Researcher: This site on a glpG-like protein from unclassified Caudoviricetes mixes greasy side chains with polar groups and exposed loop backbone. A binder has to cover the former without leaving the latter short of hydrogen bonds.

The target sequence is: MLRANHATIAALFLIYVLPLDPLGFASGPSYPFWTRLSYMFFHVNIWHLIGNSYALKVMRIGKREIARSYIMAVLASFFSTSPVIGASAMIFATWGERLASAKWKDRAIWASSLVLSYVIPGISWEIHLASSLIGFCWIKLYNLYHDYRLVSRGE

The starting nanobody is: QVQLVESGGGLVQAGGSLRLSCAASGRTSSILLMGWFRQAPGKEREFVAAISWKGGHTYYADSVKGRFTISRDNAKNTVYLQMNSLKPEDTAVYYCAARTFFLGNDVNGGFDYWGQGTQVTVSS

Modeller: Everything said here about structures and binding comes from computed predictions, not measurements. Numbering is sequential along each chain, with no antibody scheme, and residues belong to the binder unless I assign them to the target.

Researcher: With the starting design as the current lead, what does N105F+N108R do in CDR3?

Modeller: It ranks far lower, and the model cannot place it reliably. Asn105 hydrogen-bonds to target Ser88 and His128 and the backbone of target Ile85, Gly122 and Ser124, while Asn108 rests against target Ser82 and Pro83. Phenylalanine probably cannot satisfy that polar network, though either mutation could be responsible.

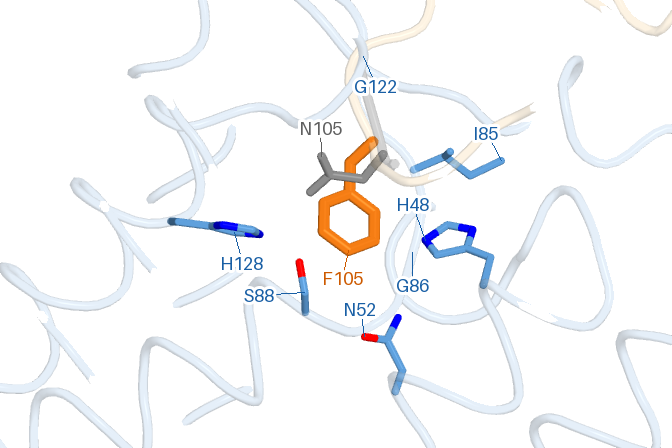
N105F near target Ile85, Ser88, Gly122 and His128, with the old side chain gray, the new one orange and target residues blue. Throughout, dashed lines are the polar contacts of just the one model drawn; some don't hold up in repeat predictions, and the text doesn't count them.

Researcher: What about L32Y+H57Y+G110Y, one mutation in each CDR?

Modeller: This mutant ranks higher and becomes the current lead. Tyr32 keeps leucine's contact with target Val44 and adds a hydrogen bond to target Asn45. Tyr57 covers target Asp21 and Gly24, as histidine did. Tyr110 lies against target Pro121, which glycine only grazed. Tyr59 stops packing against target Leu23, but together the additions seem to outweigh that.

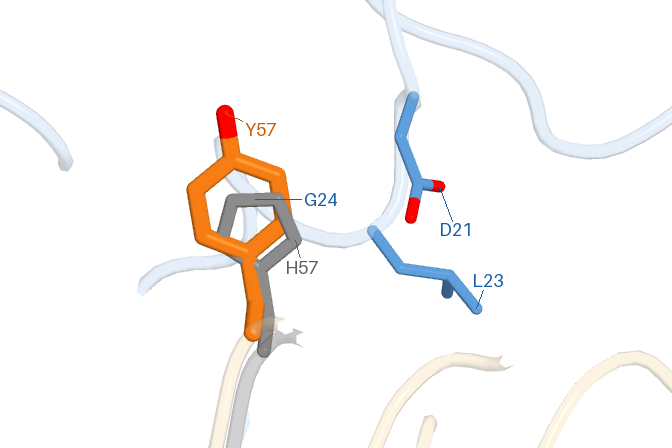
H57Y beside target Asp21, Leu23 and Gly24.

Researcher: And G55S+N105W+Y110T on that background?

Modeller: Binding is far less likely, by the model, and no dependable pose emerges. Gly55 had a backbone hydrogen bond to target Asp21, and Tyr110 covered target Pro121. Tryptophan may be too bulky for Asn105's polar niche, but its effect isn't isolated.

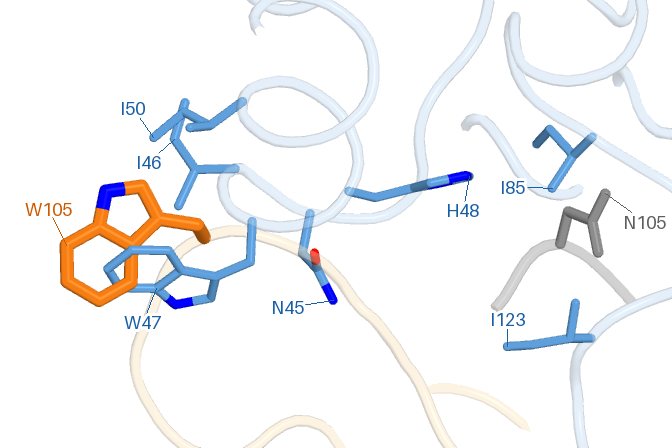
N105W laid onto the earlier design's pose, near target His48, Ile85 and Ile123.

Researcher: How does Y32R+S52D+L103W fare?

Modeller: It ranks far lower, with its placement uncertain. Ser52 in CDR2 hydrogen-bonds to target Asp21, so aspartate there might repel it. The mutant also gives up Tyr32's ring and enlarges Leu103, which only brushed target His48.

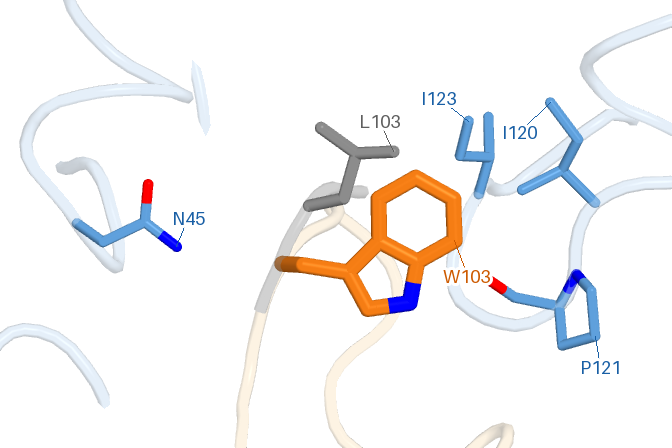
L103W with target Asn45, Ile120, Pro121 and Ile123.

Researcher: What happens with L103F+N108L in CDR3?

Modeller: The pair ranks higher, and both mutations join the current lead. Phe103 settles against target Ile120 and Ile123, while Asp106 loses its contact with the latter. Leu108 meets target Pro83, as asparagine did. Both put nonpolar side chains on nonpolar surface, which plausibly explains the gain.

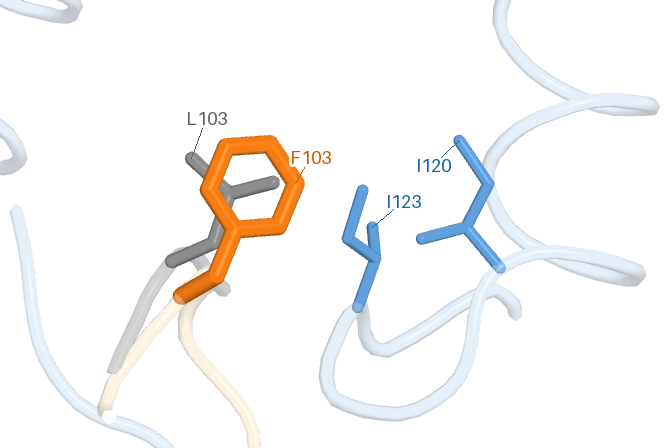
L103F beside target Ile120 and Ile123.

Researcher: And T58N+D106E+V107T?

Modeller: That ranks far below the current lead, and the pose shifts. Asp106 had hydrogen bonds to target Ser82 and Gly122, and Val107 nestled among target Leu23, Pro83 and Ile85. Now Glu106 takes over Asn105's partners and Thr107 pairs with target Gly122, as though the loop has slipped by one residue. Phe102 loses target Leu23 and Val44. Position 58 has little contact either way.

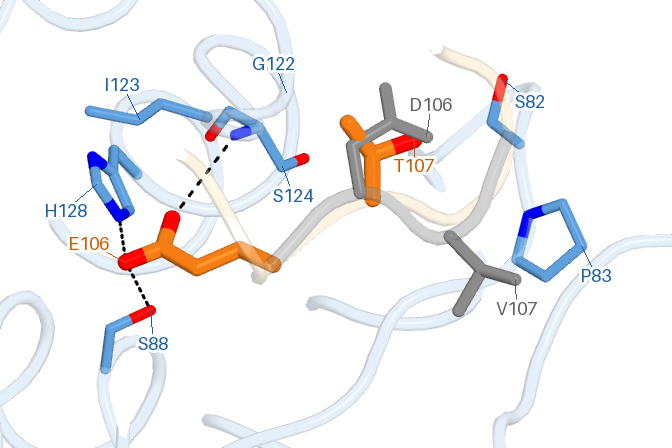
D106E+V107T among target Ser82, Pro83, Ser88, Gly122 and His128.

Researcher: What does Y32V+L33P+Y110W give?

Modeller: A design far less likely to bind, by the model. Position 32 trades target Val44 for target Leu23, which Phe102 stops touching. Pro33 retains target Leu23, and Trp110 retains target Pro121. Proline may distort CDR1, but these modest contact changes don't explain so large a drop.

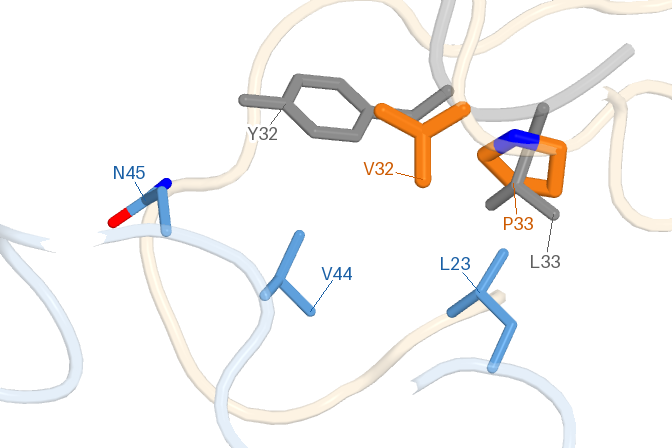
Y32V+L33P near target Leu23, Val44 and Asn45.

Researcher: How about N105V+L108Y+G109L?

Modeller: It ranks far lower and has no trustworthy pose. Valine lacks the amide that Asn105 offers its polar partners. Extra bulk at 108, beside target Pro83, or lost flexibility at Gly109, which scarcely reaches the target, could also contribute.

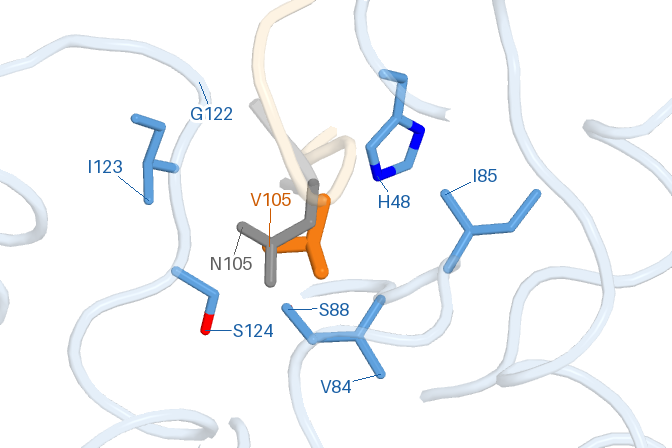
N105V with target Ile85, Ser88, Gly122 and Ser124.

Researcher: And G55V+D106Y?

Modeller: The model finds binding far less likely and settles on no clear arrangement. Valine may strain the CDR2 backbone where Gly55 bonds to target Asp21, and tyrosine may crowd Asp106's place between target Ser82 and Gly122.

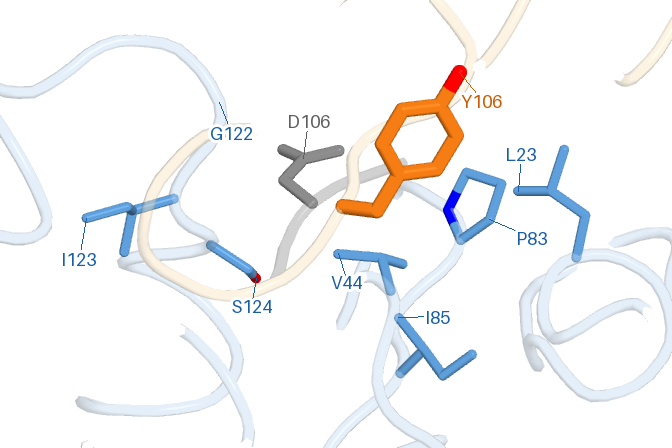
D106Y near target Pro83, Gly122, Ile123 and Ser124.

Researcher: Where does Y59W+L108M+Y110K land?

Modeller: Lower than the current lead. In CDR2, Tyr59 hydrogen-bonds to the backbone of target Leu23 and leans on target Tyr31 and Pro83. Trp59 touches target Leu23 and bonds to target Tyr31, but loses the backbone bond and the proline contact. Met108 and Lys110 keep their predecessors' partners, so position 59 is a plausible but unproven cause.

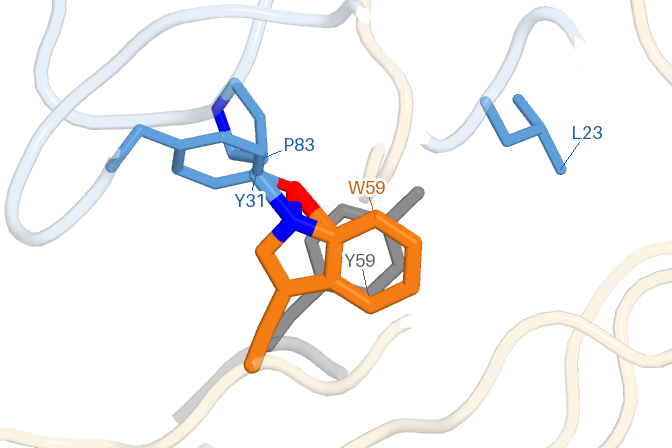
Y59W beside target Leu23, Tyr31 and Pro83.

Researcher: What about K54R+N105D?

Modeller: It ranks about level, so the current lead stays. Arg54 keeps lysine's contact with target Asp21 and adds a hydrogen bond to the backbone of target Leu20. Asp105 reproduces asparagine's whole network, suggesting that this niche accepts a small polar group of the same shape.

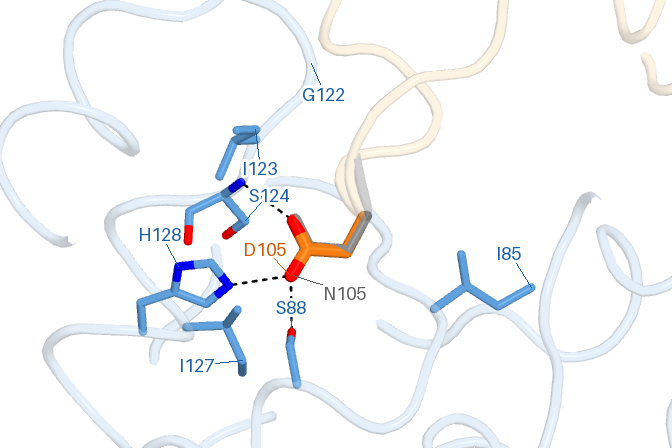
N105D among target Ile85, Ser88, Gly122, Ser124 and His128.

Researcher: And Y59T+R99P?

Modeller: This one is less likely to bind, by the model. Thr59 bonds to target Tyr31 but seems too short to reach target Leu23 and Pro83. Tyr57 leaves target Asp21 for target Leu23 and Tyr31, and Phe102 loses that leucine. Arg99 hardly met the target, and Pro99 has no stable contact, though it could reshape CDR3.

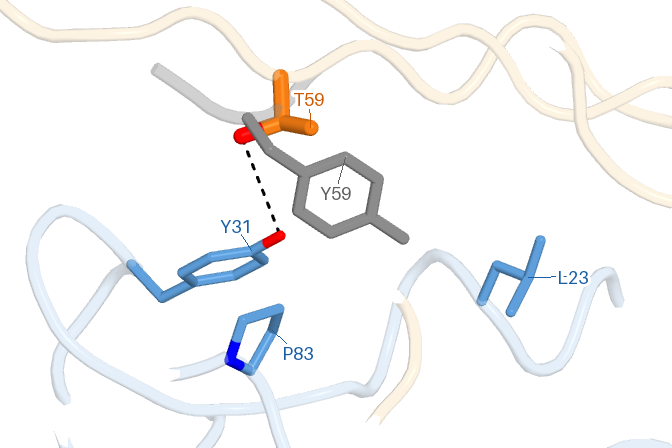
Y59T with target Leu23, Tyr31 and Pro83.

Researcher: How does D106Y+Y110H compare?

Modeller: It ranks far lower, in a displaced pose. Tyr106 lies against target Gly122 and Ile123 without aspartate's hydrogen bonds, and His110 only skims target Pro121. Packing at 106 seems a poor substitute for those bonds, although the loss at 110 may matter too.

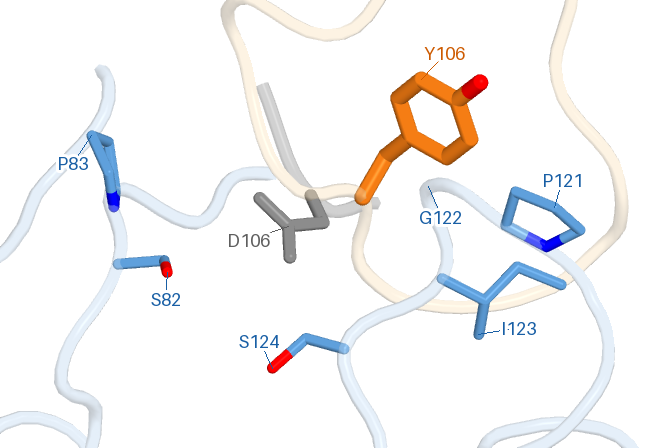
D106Y near target Ser82, Pro121, Gly122 and Ile123.

Researcher: What comes of G55N+F103V?

Modeller: Predicted binding becomes far less likely. Asn55 preserves the backbone bond to target Asp21 and adds packing there. Val103 loses target Ile120 and Ile123, probably because it lacks the ring's reach, though replacing glycine could carry its own cost.

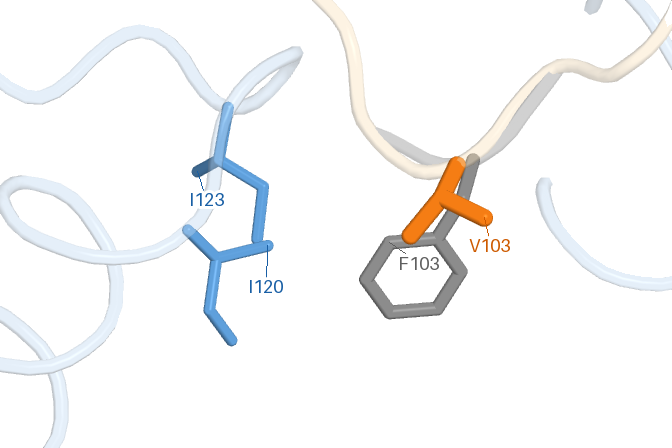
F103V with target Ile120 and Ile123.

Researcher: And F103N+L108R?

Modeller: The mutant ranks far lower. Asn103 exchanges the isoleucine contacts for a hydrogen bond to the backbone of target Pro121. Arg108 still touches target Pro83, but Tyr59 no longer does. Polar side chains appear ill suited to these greasy patches, even with a new hydrogen bond.

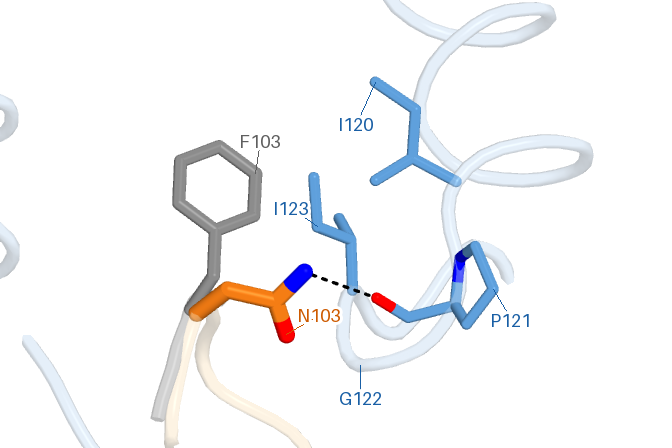
F103N near target Ile120, Pro121 and Ile123.

Researcher: What does Y32N+Y59D do?

Modeller: It lowers the ranking. Asn32 loses target Val44, while Asp59 engages target Tyr31 but gives up target Leu23 and Pro83. Tyr57 moves onto target Leu23 and Tyr31, both it and Gly55 lose target Asp21, and Leu33 comes off target Leu23. CDR2 seems to rearrange around the gap left by Tyr59.

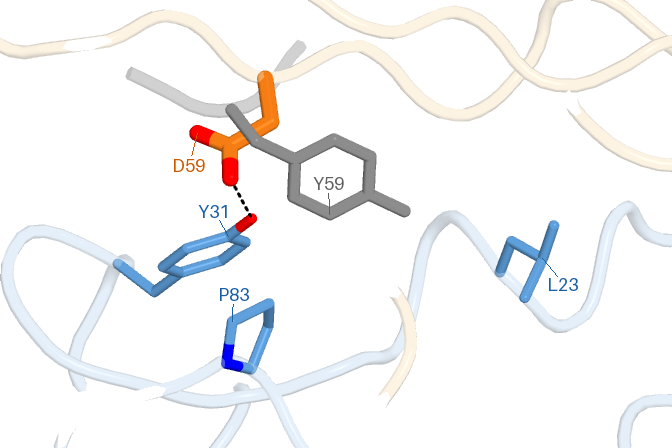
Y59D beside target Leu23, Tyr31 and Pro83.

Researcher: And K54S+Y59D?

Modeller: By the model, it is less likely to bind than the current lead. Ser54 adds a hydrogen bond to target Asp21, where lysine only packed, yet the same changes recur at Leu33, Gly55, Tyr57 and Asp59. That repetition points to the shared Y59D as the likely cause.

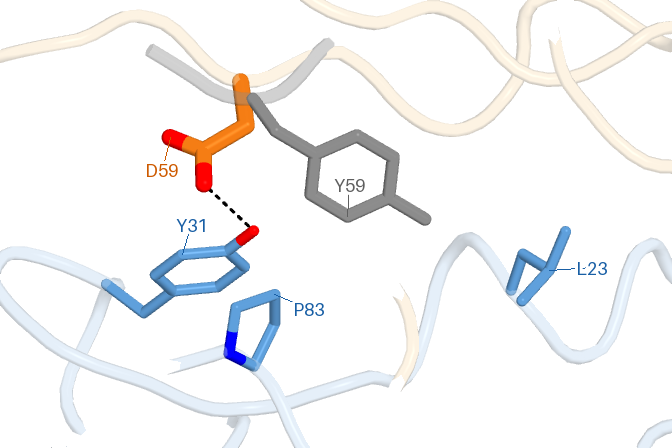
Y59D in this mutant, with target Leu23, Tyr31 and Pro83.

Researcher: Which design comes out best overall?

Modeller: The one carrying L32Y+H57Y+L103F+N108L+G110Y. It ranks far higher than the start, with a confidently predicted interface, although Tyr32's hydrogen bond to target Asn45 does not persist in it.

Its sequence is: QVQLVESGGGLVQAGGSLRLSCAASGRTSSIYLMGWFRQAPGKEREFVAAISWKGGYTYYADSVKGRFTISRDNAKNTVYLQMNSLKPEDTAVYYCAARTFFFGNDVLGYFDYWGQGTQVTVSS

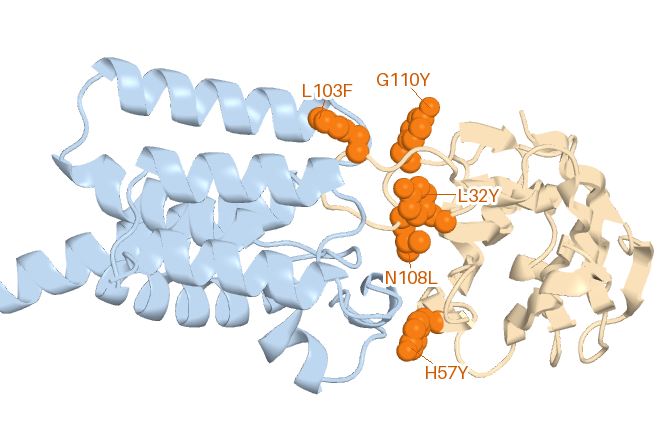
The whole final complex, with the target pale blue, the binder pale orange and side chains that differ from the start as orange spheres.

Researcher: So what does this target want from a binder?

Modeller: The predictions favor a short, polar center in CDR3 with hydrophobic packing around it. That means asparagine or aspartate at 105 for target Ser88 and His128, Asp106 for target Ser82, and Val107 against target Leu23 and Pro83, each also pairing its backbone with the target's. Around them, Phe102 covers target Leu23 and Val44, Phe103 covers target Ile120 and Ile123, and Leu108 and Tyr110 cover target Pro83 and Pro121, respectively.

In the other loops, they favor Tyr32 on target Val44, Leu33 on target Leu23, and Tyr59 reaching that leucine's backbone, with Ser52, Lys54, Gly55 and Tyr57 gathered around target Asp21.

They disfavor bulky or nonpolar residues at 105, larger ones at 106, small ones at 103, and replacing Tyr59 or Gly55. Because every mutant combines mutations, each of these single-position preferences remains an inference.